The starting design is a 63-residue helical minibinder set against a bacteriocin immunity protein from Anaerococcus.

Target: MEKLNEENLDRIIDELLKDDEISTEEKKILFRYKKNYDKSFMNRVHYLKEDLSILNLEKGIAKGLNPNVFNLYRELIRQHPKTGPASIFNGLIK

Starting design: PSTEEMILKMAKGVSPRIREHVLKILEEHEEKGKPLSQEALIALASQVAFILSPEEIIEVLSQ

Computed backbone of the complex, before any changes:
């Protein structure tokens, strides 16, 4: 998947929102990301990953996310690891 | 270590919101006598491990 910078992520999310096969809960999470445009990119990605992680857990062990939403979620985790204080410091300290 | 113990160790590395949801799932398993199957526990462990980076998985499981 291409680099998930702010411009590419906005475009990918716009494309996902056109997909009628994604769930109402998935749409709400994606719209929430778009509405948070006044927050920093790192914060927006943090909340998006957190929301998708929780939804993935709540769908239960058997169902999971829509395949295209899951692919985005996997790439967000891979490209934007946010665990640990160092990740937060890099976003806040130059 | 059991699958549940691995889940609890890994849950220490995720955000408080995510950890709360993991703990609720495990509590329901223990409290109601309707256990998650071993397959369901393995799937939950996989979901939690997926949230962590490889370095974080090593760190939490090394404790």
């Amino acid at each position: 998947m291409e680099k998930l910078n702010e411009e590419n992520l906005d475009r990918i999310i716009d494309e996902l929102l056109k997909d009628d096969e994604i769930s109402t809960e998935e749409k709400k999470i994606l719209f929430r990301y778009k509405k948070n445009y006044d927050k920093s990119f790192m914060n927006r990605v943090h909340y998006l990953k957190e929301d998708l992680s929780i939804l993935n857990l709540e769908k239960g062990i058997a169902k999971g996310l829509n395949p295209n939403v899951f692919n985005l979620y996997r790439e967000l985790i891979r490209q934007h690891p946010k665990t640990g204080p160092a990740s937060i410091f890099n976003g806040l300290i130059k | 270590p059991s699958t549940e113990e691995m889940i609890l160790k890994m849950a220490k590395g995720v955000s408080p919101r995510i950890r709360e949801h993991v703990l609720k799932i495990l509590e329901e398993h223990e409290e109601k006598g309707k256990p998650l199957s071993q397959e369901a526990l393995i799937a939950l462990a996989s979901q939690v491990a997926f949230i962590l980076s490889p370095e974080e998985i090593i760190e939490v499981l090394s404790q």

On the binder's helix 2, Arg17 forms salt bridges with target Glu50 and Asp51, while Ile18, His21 and Val22 lie along the target helix from Glu50 to Glu58. On helix 3, Ala43, Gln47 and Ile51 meet the target between Ser53 and Ile61, and Phe50 rests against target Phe70, Tyr73, Arg74 and Ile77. Every structure and binding outcome here is computed, not measured.

## Candidate 1

Problem: What does K24R do to affinity for the target?

Solution: Predicted affinity stays about the same, so Lys24 remains. Neither side chain at this helix 2 position steadily contacts the target.

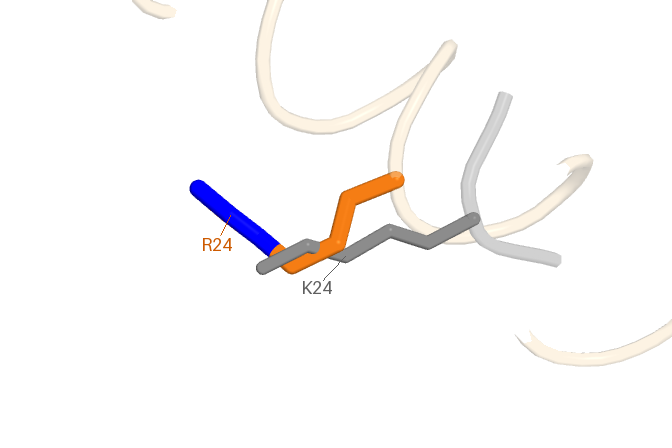
K24R, with the old side chain gray and the new orange; target residues, blue in close-ups, are too distant to appear. Throughout, dashed lines are the polar contacts of just the one model drawn; a bond that most other predictions lack is treated as absent in the text.

## Candidate 2

Problem: Where does the A43K, Q47N variant stand relative to the running best?

Solution: Ahead in predicted binding, and both helix 3 mutations are kept. Lys43 meets target Gly60, where alanine met Ile61. Asn47, like glutamine, hydrogen-bonds to target Asn56, but gives up packing against Leu57. Binder Ile25 and Leu36 now reach target Leu57 and Ile61, while binder His21 stops packing against Glu58. This resettling may explain the gain, but neither mutation can be credited alone.

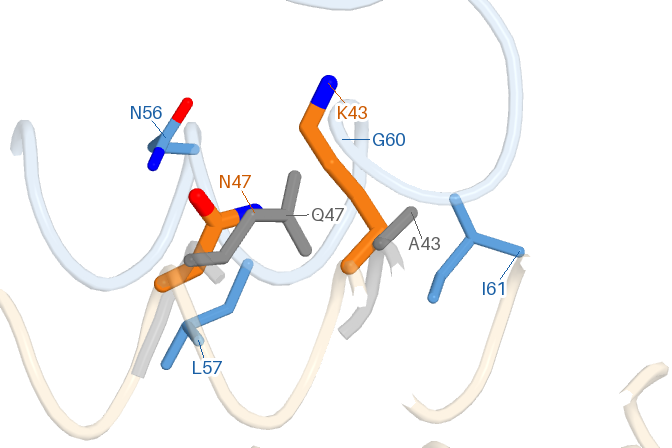
A43K and Q47N beside target Asn56, Leu57, Gly60 and Ile61.

## Candidate 3

Problem: Does R17A weaken the interaction?

Solution: Yes, the modelled interaction weakens. Binder Arg17 pairs with target Glu50 and Asp51 and leans on Ile54, whereas alanine only grazes Glu50 and Ile54. Losing both charge and reach probably accounts for the drop.

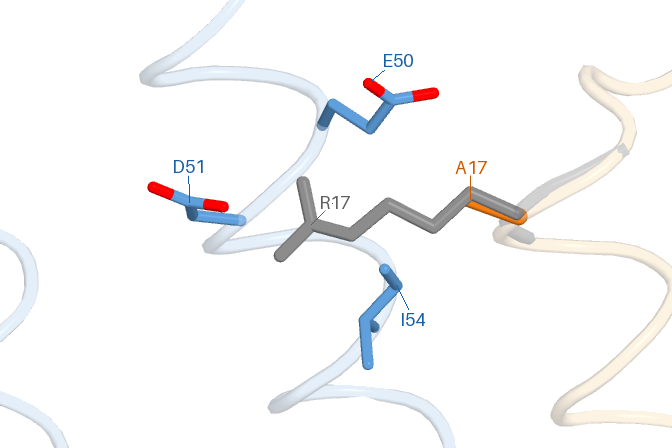
R17A beside target Glu50, Asp51 and Ile54.

## Candidate 4

Problem: Does the R17I, F50W variant bind less or more avidly than the running best?

Solution: Far less avidly, by prediction, and no reliable placement emerges. Isoleucine cannot reproduce Arg17's salt bridges, and tryptophan may crowd target Tyr73, Arg74 and Ile77, where phenylalanine fits. The two effects cannot be separated.

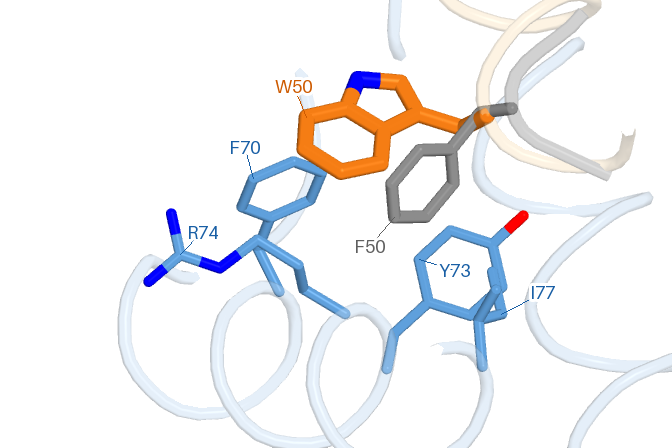
F50W beside target Phe70, Tyr73, Arg74 and Ile77.

## Candidate 5

Problem: Is the effect of I51V on affinity positive, negative or null?

Solution: Negative, as computed. Binder Ile51 sits against target Ser53, while valine merely brushes Ser53 and Tyr73. Being one carbon smaller, it probably leaves a gap.

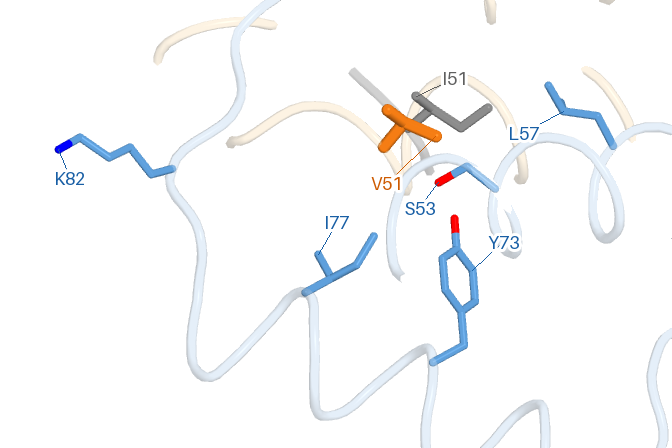
I51V with target Ser53, Leu57 and Tyr73.

## Candidate 6

Problem: Would ordering I18R with K43R give me a better binder?

Solution: No, a far worse one is predicted, with no dependable pose. Binder Ile18 lies against target Glu50 and Ile54, and Lys43 against Gly60. K43R preserves charge, so burying arginine at 18 is the likelier problem, though it is not tested alone.

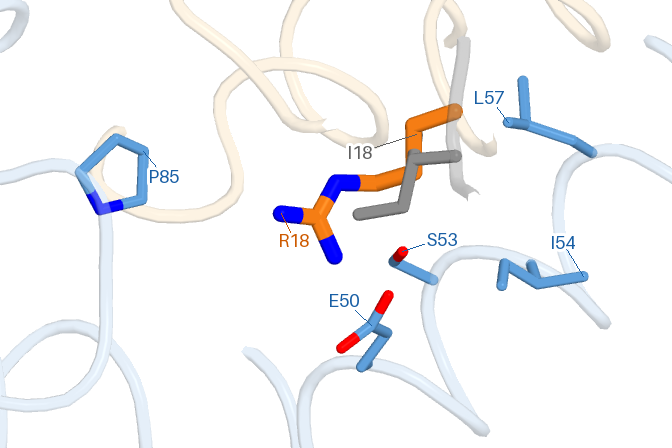
I18R with target Glu50, Ser53, Ile54 and Leu57.

## Candidate 7

Problem: What does I51E do to affinity?

Solution: It sharply reduces predicted affinity and leaves the binder's placement uncertain. Taking isoleucine's place against target Ser53 would probably strip water from glutamate's charge, which is costly.

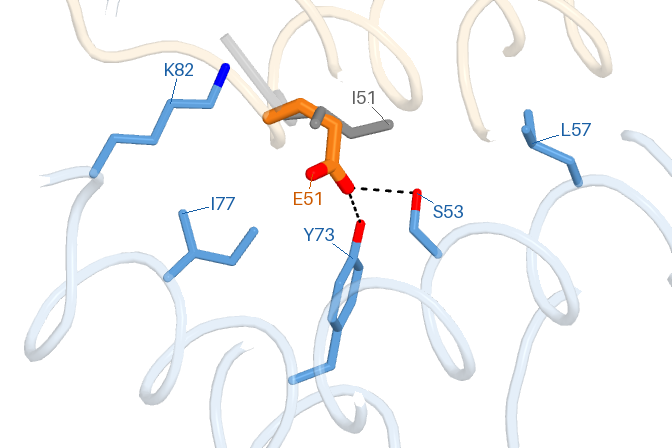
I51E with target Ser53, Tyr73 and Lys82.

## Candidate 8

Problem: Where does L44F stand relative to the running best?

Solution: Far ahead in predicted binding, and it is carried forward. On binder helix 3, Leu44 hardly reaches target Leu57 and Ile61, but phenylalanine settles against both. Its broad ring plausibly covers this hydrophobic patch better, although binder Val22 loses its packing against Leu57.

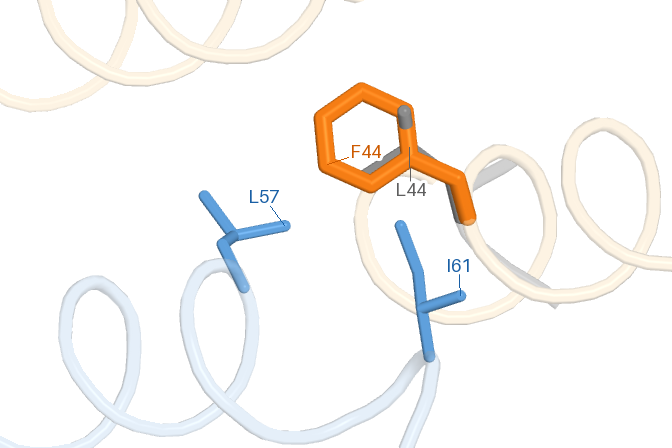
L44F beside target Leu57 and Ile61.

## Candidate 9

Problem: Does R17L with I18W weaken the interaction?

Solution: Yes, the predicted interaction weakens greatly, and no trustworthy pose remains. Leucine cannot pair with target Glu50 and Asp51 as arginine does, and tryptophan may be too bulky for isoleucine's place against target Glu50 and Ile54. Either could be responsible.

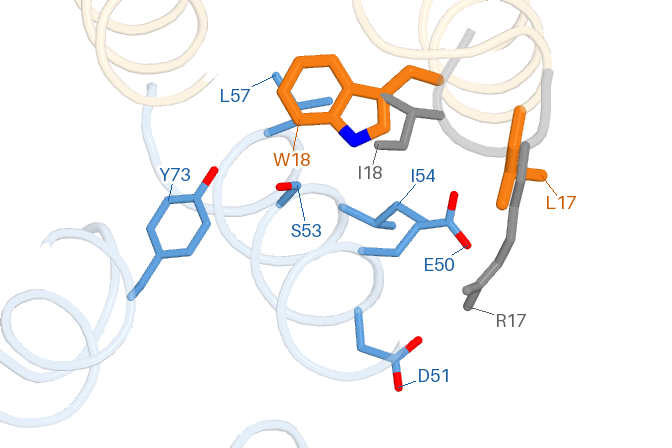
R17L and I18W laid onto the earlier pose, with target Glu50, Asp51 and Ile54.

## Candidate 10

Problem: With Phe44 now in the binder, does K24R make it bind less or more avidly?

Solution: About equally avidly, by prediction, so lysine stays. Binder Lys24 now forms a salt bridge with target Glu58, and arginine preserves it. Binder Ile51 gains contact with target Leu57, and binder Arg17 is no longer near the like-charged target Arg32, without evident benefit.

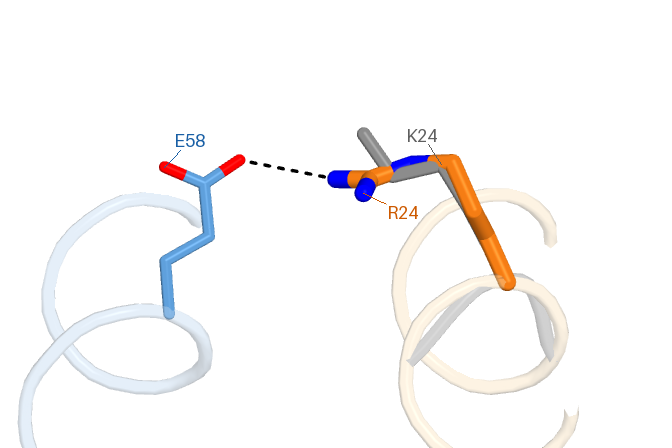
K24R near target Glu58, with the old binder laid onto the new pose.

## Candidate 11

Problem: Is the effect of K12E with I51N positive, negative or null?

Solution: Strongly negative for computed affinity, with no convincing placement. Lys12, on binder helix 1, has no steady target contact, so suspicion falls on polar asparagine replacing isoleucine against target Ser53. The charge reversal could also contribute.

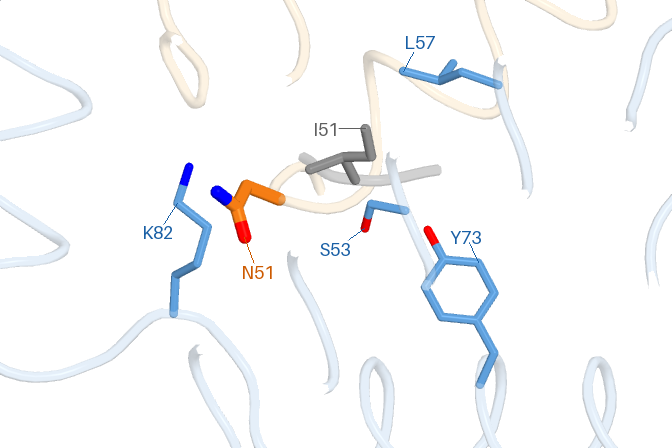
I51N laid onto the earlier pose, with target Ser53, Leu57 and Tyr73.

## Candidate 12

Problem: Would ordering R17I with R19W give me a better binder?

Solution: No, a far worse one is expected, and its pose is unresolved. Arg19, on binder helix 2, makes no lasting target contact. Losing Arg17's bridges to target Glu50 and Asp51 is the simpler explanation, though tryptophan may add harm.

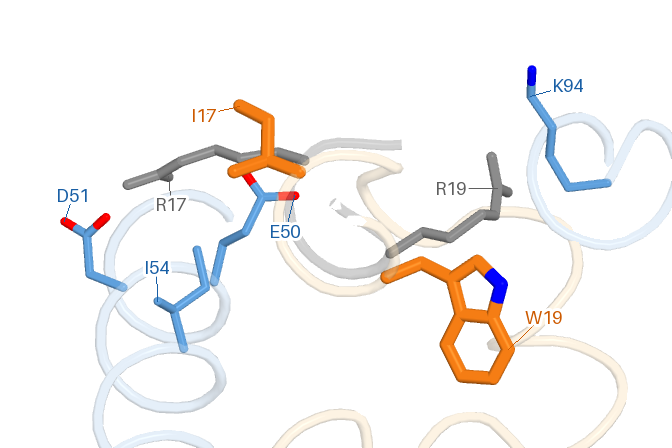
R17I and R19W laid onto the earlier pose, with target Glu50, Asp51, Ile54 and Lys94.

## Candidate 13

Problem: What do N47L and I51Y together do to affinity?

Solution: Predicted affinity falls steeply, with no reliable docking. Binder Asn47 only skims target Asn56, Leu57, Gly60 and Ile61, whereas Ile51 fits against Ser53. Tyrosine may overfill that space, but leucine's share is unknown.

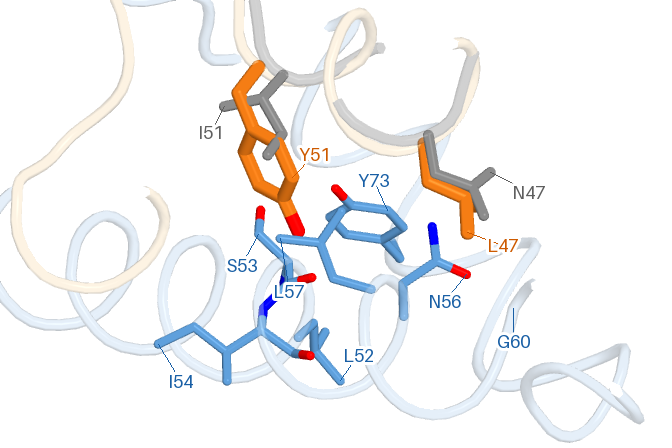
N47L and I51Y laid onto the earlier pose, with target Ser53, Asn56, Leu57 and Gly60.

## Candidate 14

Problem: Where does the H21A, K24R variant stand relative to the running best?

Solution: Ahead in modelled binding, and both mutations are kept. Binder Ala21 still meets target Ile54 but lacks histidine's hydrogen bond to Glu58. Binder Arg24 retains the Glu58 salt bridge, while Lys43 loosens from target Gly60. Since K24R alone changes little, H21A probably supplies the gain, perhaps in concert with arginine. The contacts do not explain why.

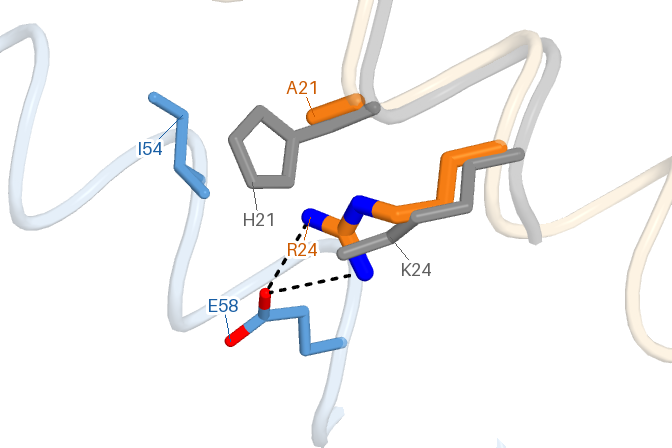
H21A and K24R beside target Ile54 and Glu58.

## Candidate 15

Problem: Does I51Q weaken the interaction?

Solution: Yes, the computed interaction is far weaker. Isoleucine's packing against target Ser53 gives way to glancing contacts with Ser53, Leu57, Tyr73 and Lys82. A flexible polar amide seems a poor substitute for a compact hydrophobic group.

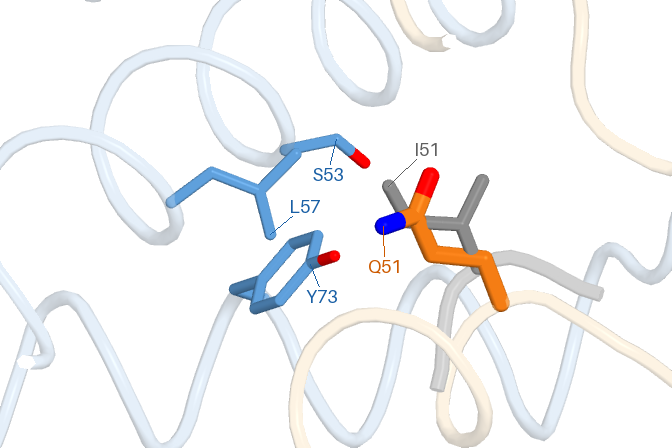
I51Q beside target Ser53, Leu57 and Tyr73.

## Candidate 16

Problem: Does the R24W variant bind less or more avidly than the running best?

Solution: Less avidly, as modelled. The salt bridge to target Glu58 disappears and tryptophan finds no steady contact, suggesting that positive charge is what counts here.

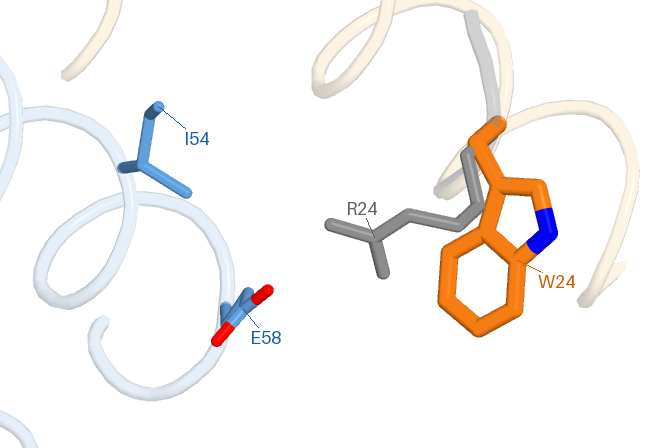
R24W with target Ile54 and Glu58.

## Candidate 17

Problem: Is the effect of I18N with V22L positive, negative or null?

Solution: Strongly negative for predicted affinity, leaving the pose in doubt. Binder Ile18 rests on target Glu50 and Ile54, while Val22 scarcely reaches Leu57. Asparagine probably sacrifices hydrophobic packing, although the larger leucine could also disturb the fit.

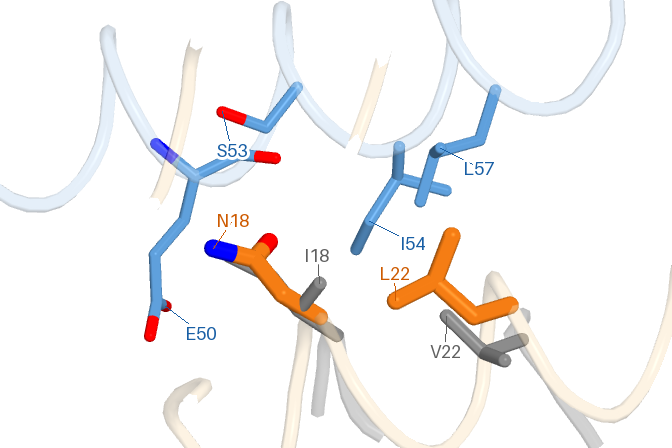
I18N and V22L laid onto the earlier pose, with target Glu50, Ile54 and Leu57.

## Candidate 18

Problem: Would ordering L36Y with K43N give me a better binder?

Solution: No, a worse one is predicted. In a binder loop, Tyr36 meets target Ile61 just as leucine does. Binder Lys43 lightly touches target Gly60 and Ile61, and asparagine only Gly60. These small differences neither explain the decline nor single out a mutation.

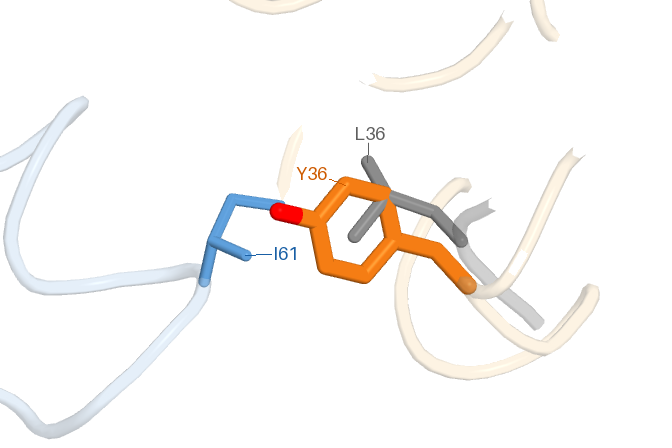
L36Y beside target Ile61.

## What the target wants

The best design carries H21A, K24R, A43K, L44F and Q47N. Its predicted binding is far better than the start's, and its interface is modelled with confidence.

Final design: PSTEEMILKMAKGVSPRIREAVLRILEEHEEKGKPLSQEALIKFASNVAFILSPEEIIEVLSQ

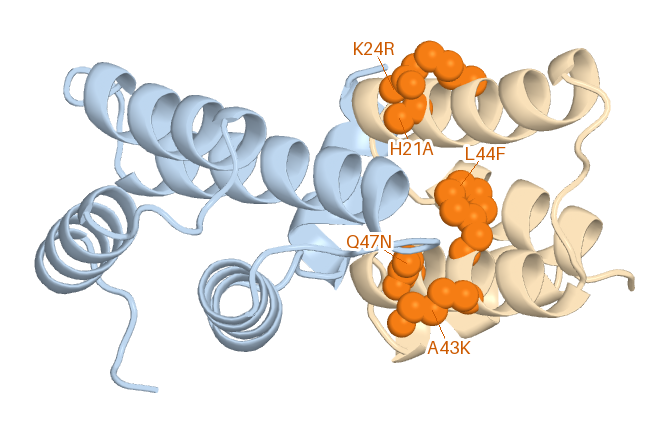
The final complex, with the target pale blue, the binder pale orange and mutated side chains as orange spheres.

The predictions favor hydrophobic packing flanked by salt bridges. On binder helix 2, they favor arginine at 17 for target Glu50 and Asp51, isoleucine at 18 and probably alanine at 21 against Ile54, and arginine or lysine at 24 for Glu58. On helix 3, they favor phenylalanine at 44 over target Leu57 and Ile61, and isoleucine at 51 against Ser53.

Binder Ile25, Leu36 and Phe50 extend the packing, Ser15 hydrogen-bonds to target Glu50, and Gly13 and Glu56 engage target Lys82, though none is tested alone.

The predictions argue against removing the positive charge at binder positions 17 or 24, and against smaller, polar or charged replacements for Ile51. Paired mutations suggest, less firmly, avoiding a bulky aromatic at 51 and polar, charged or bulky side chains at 18.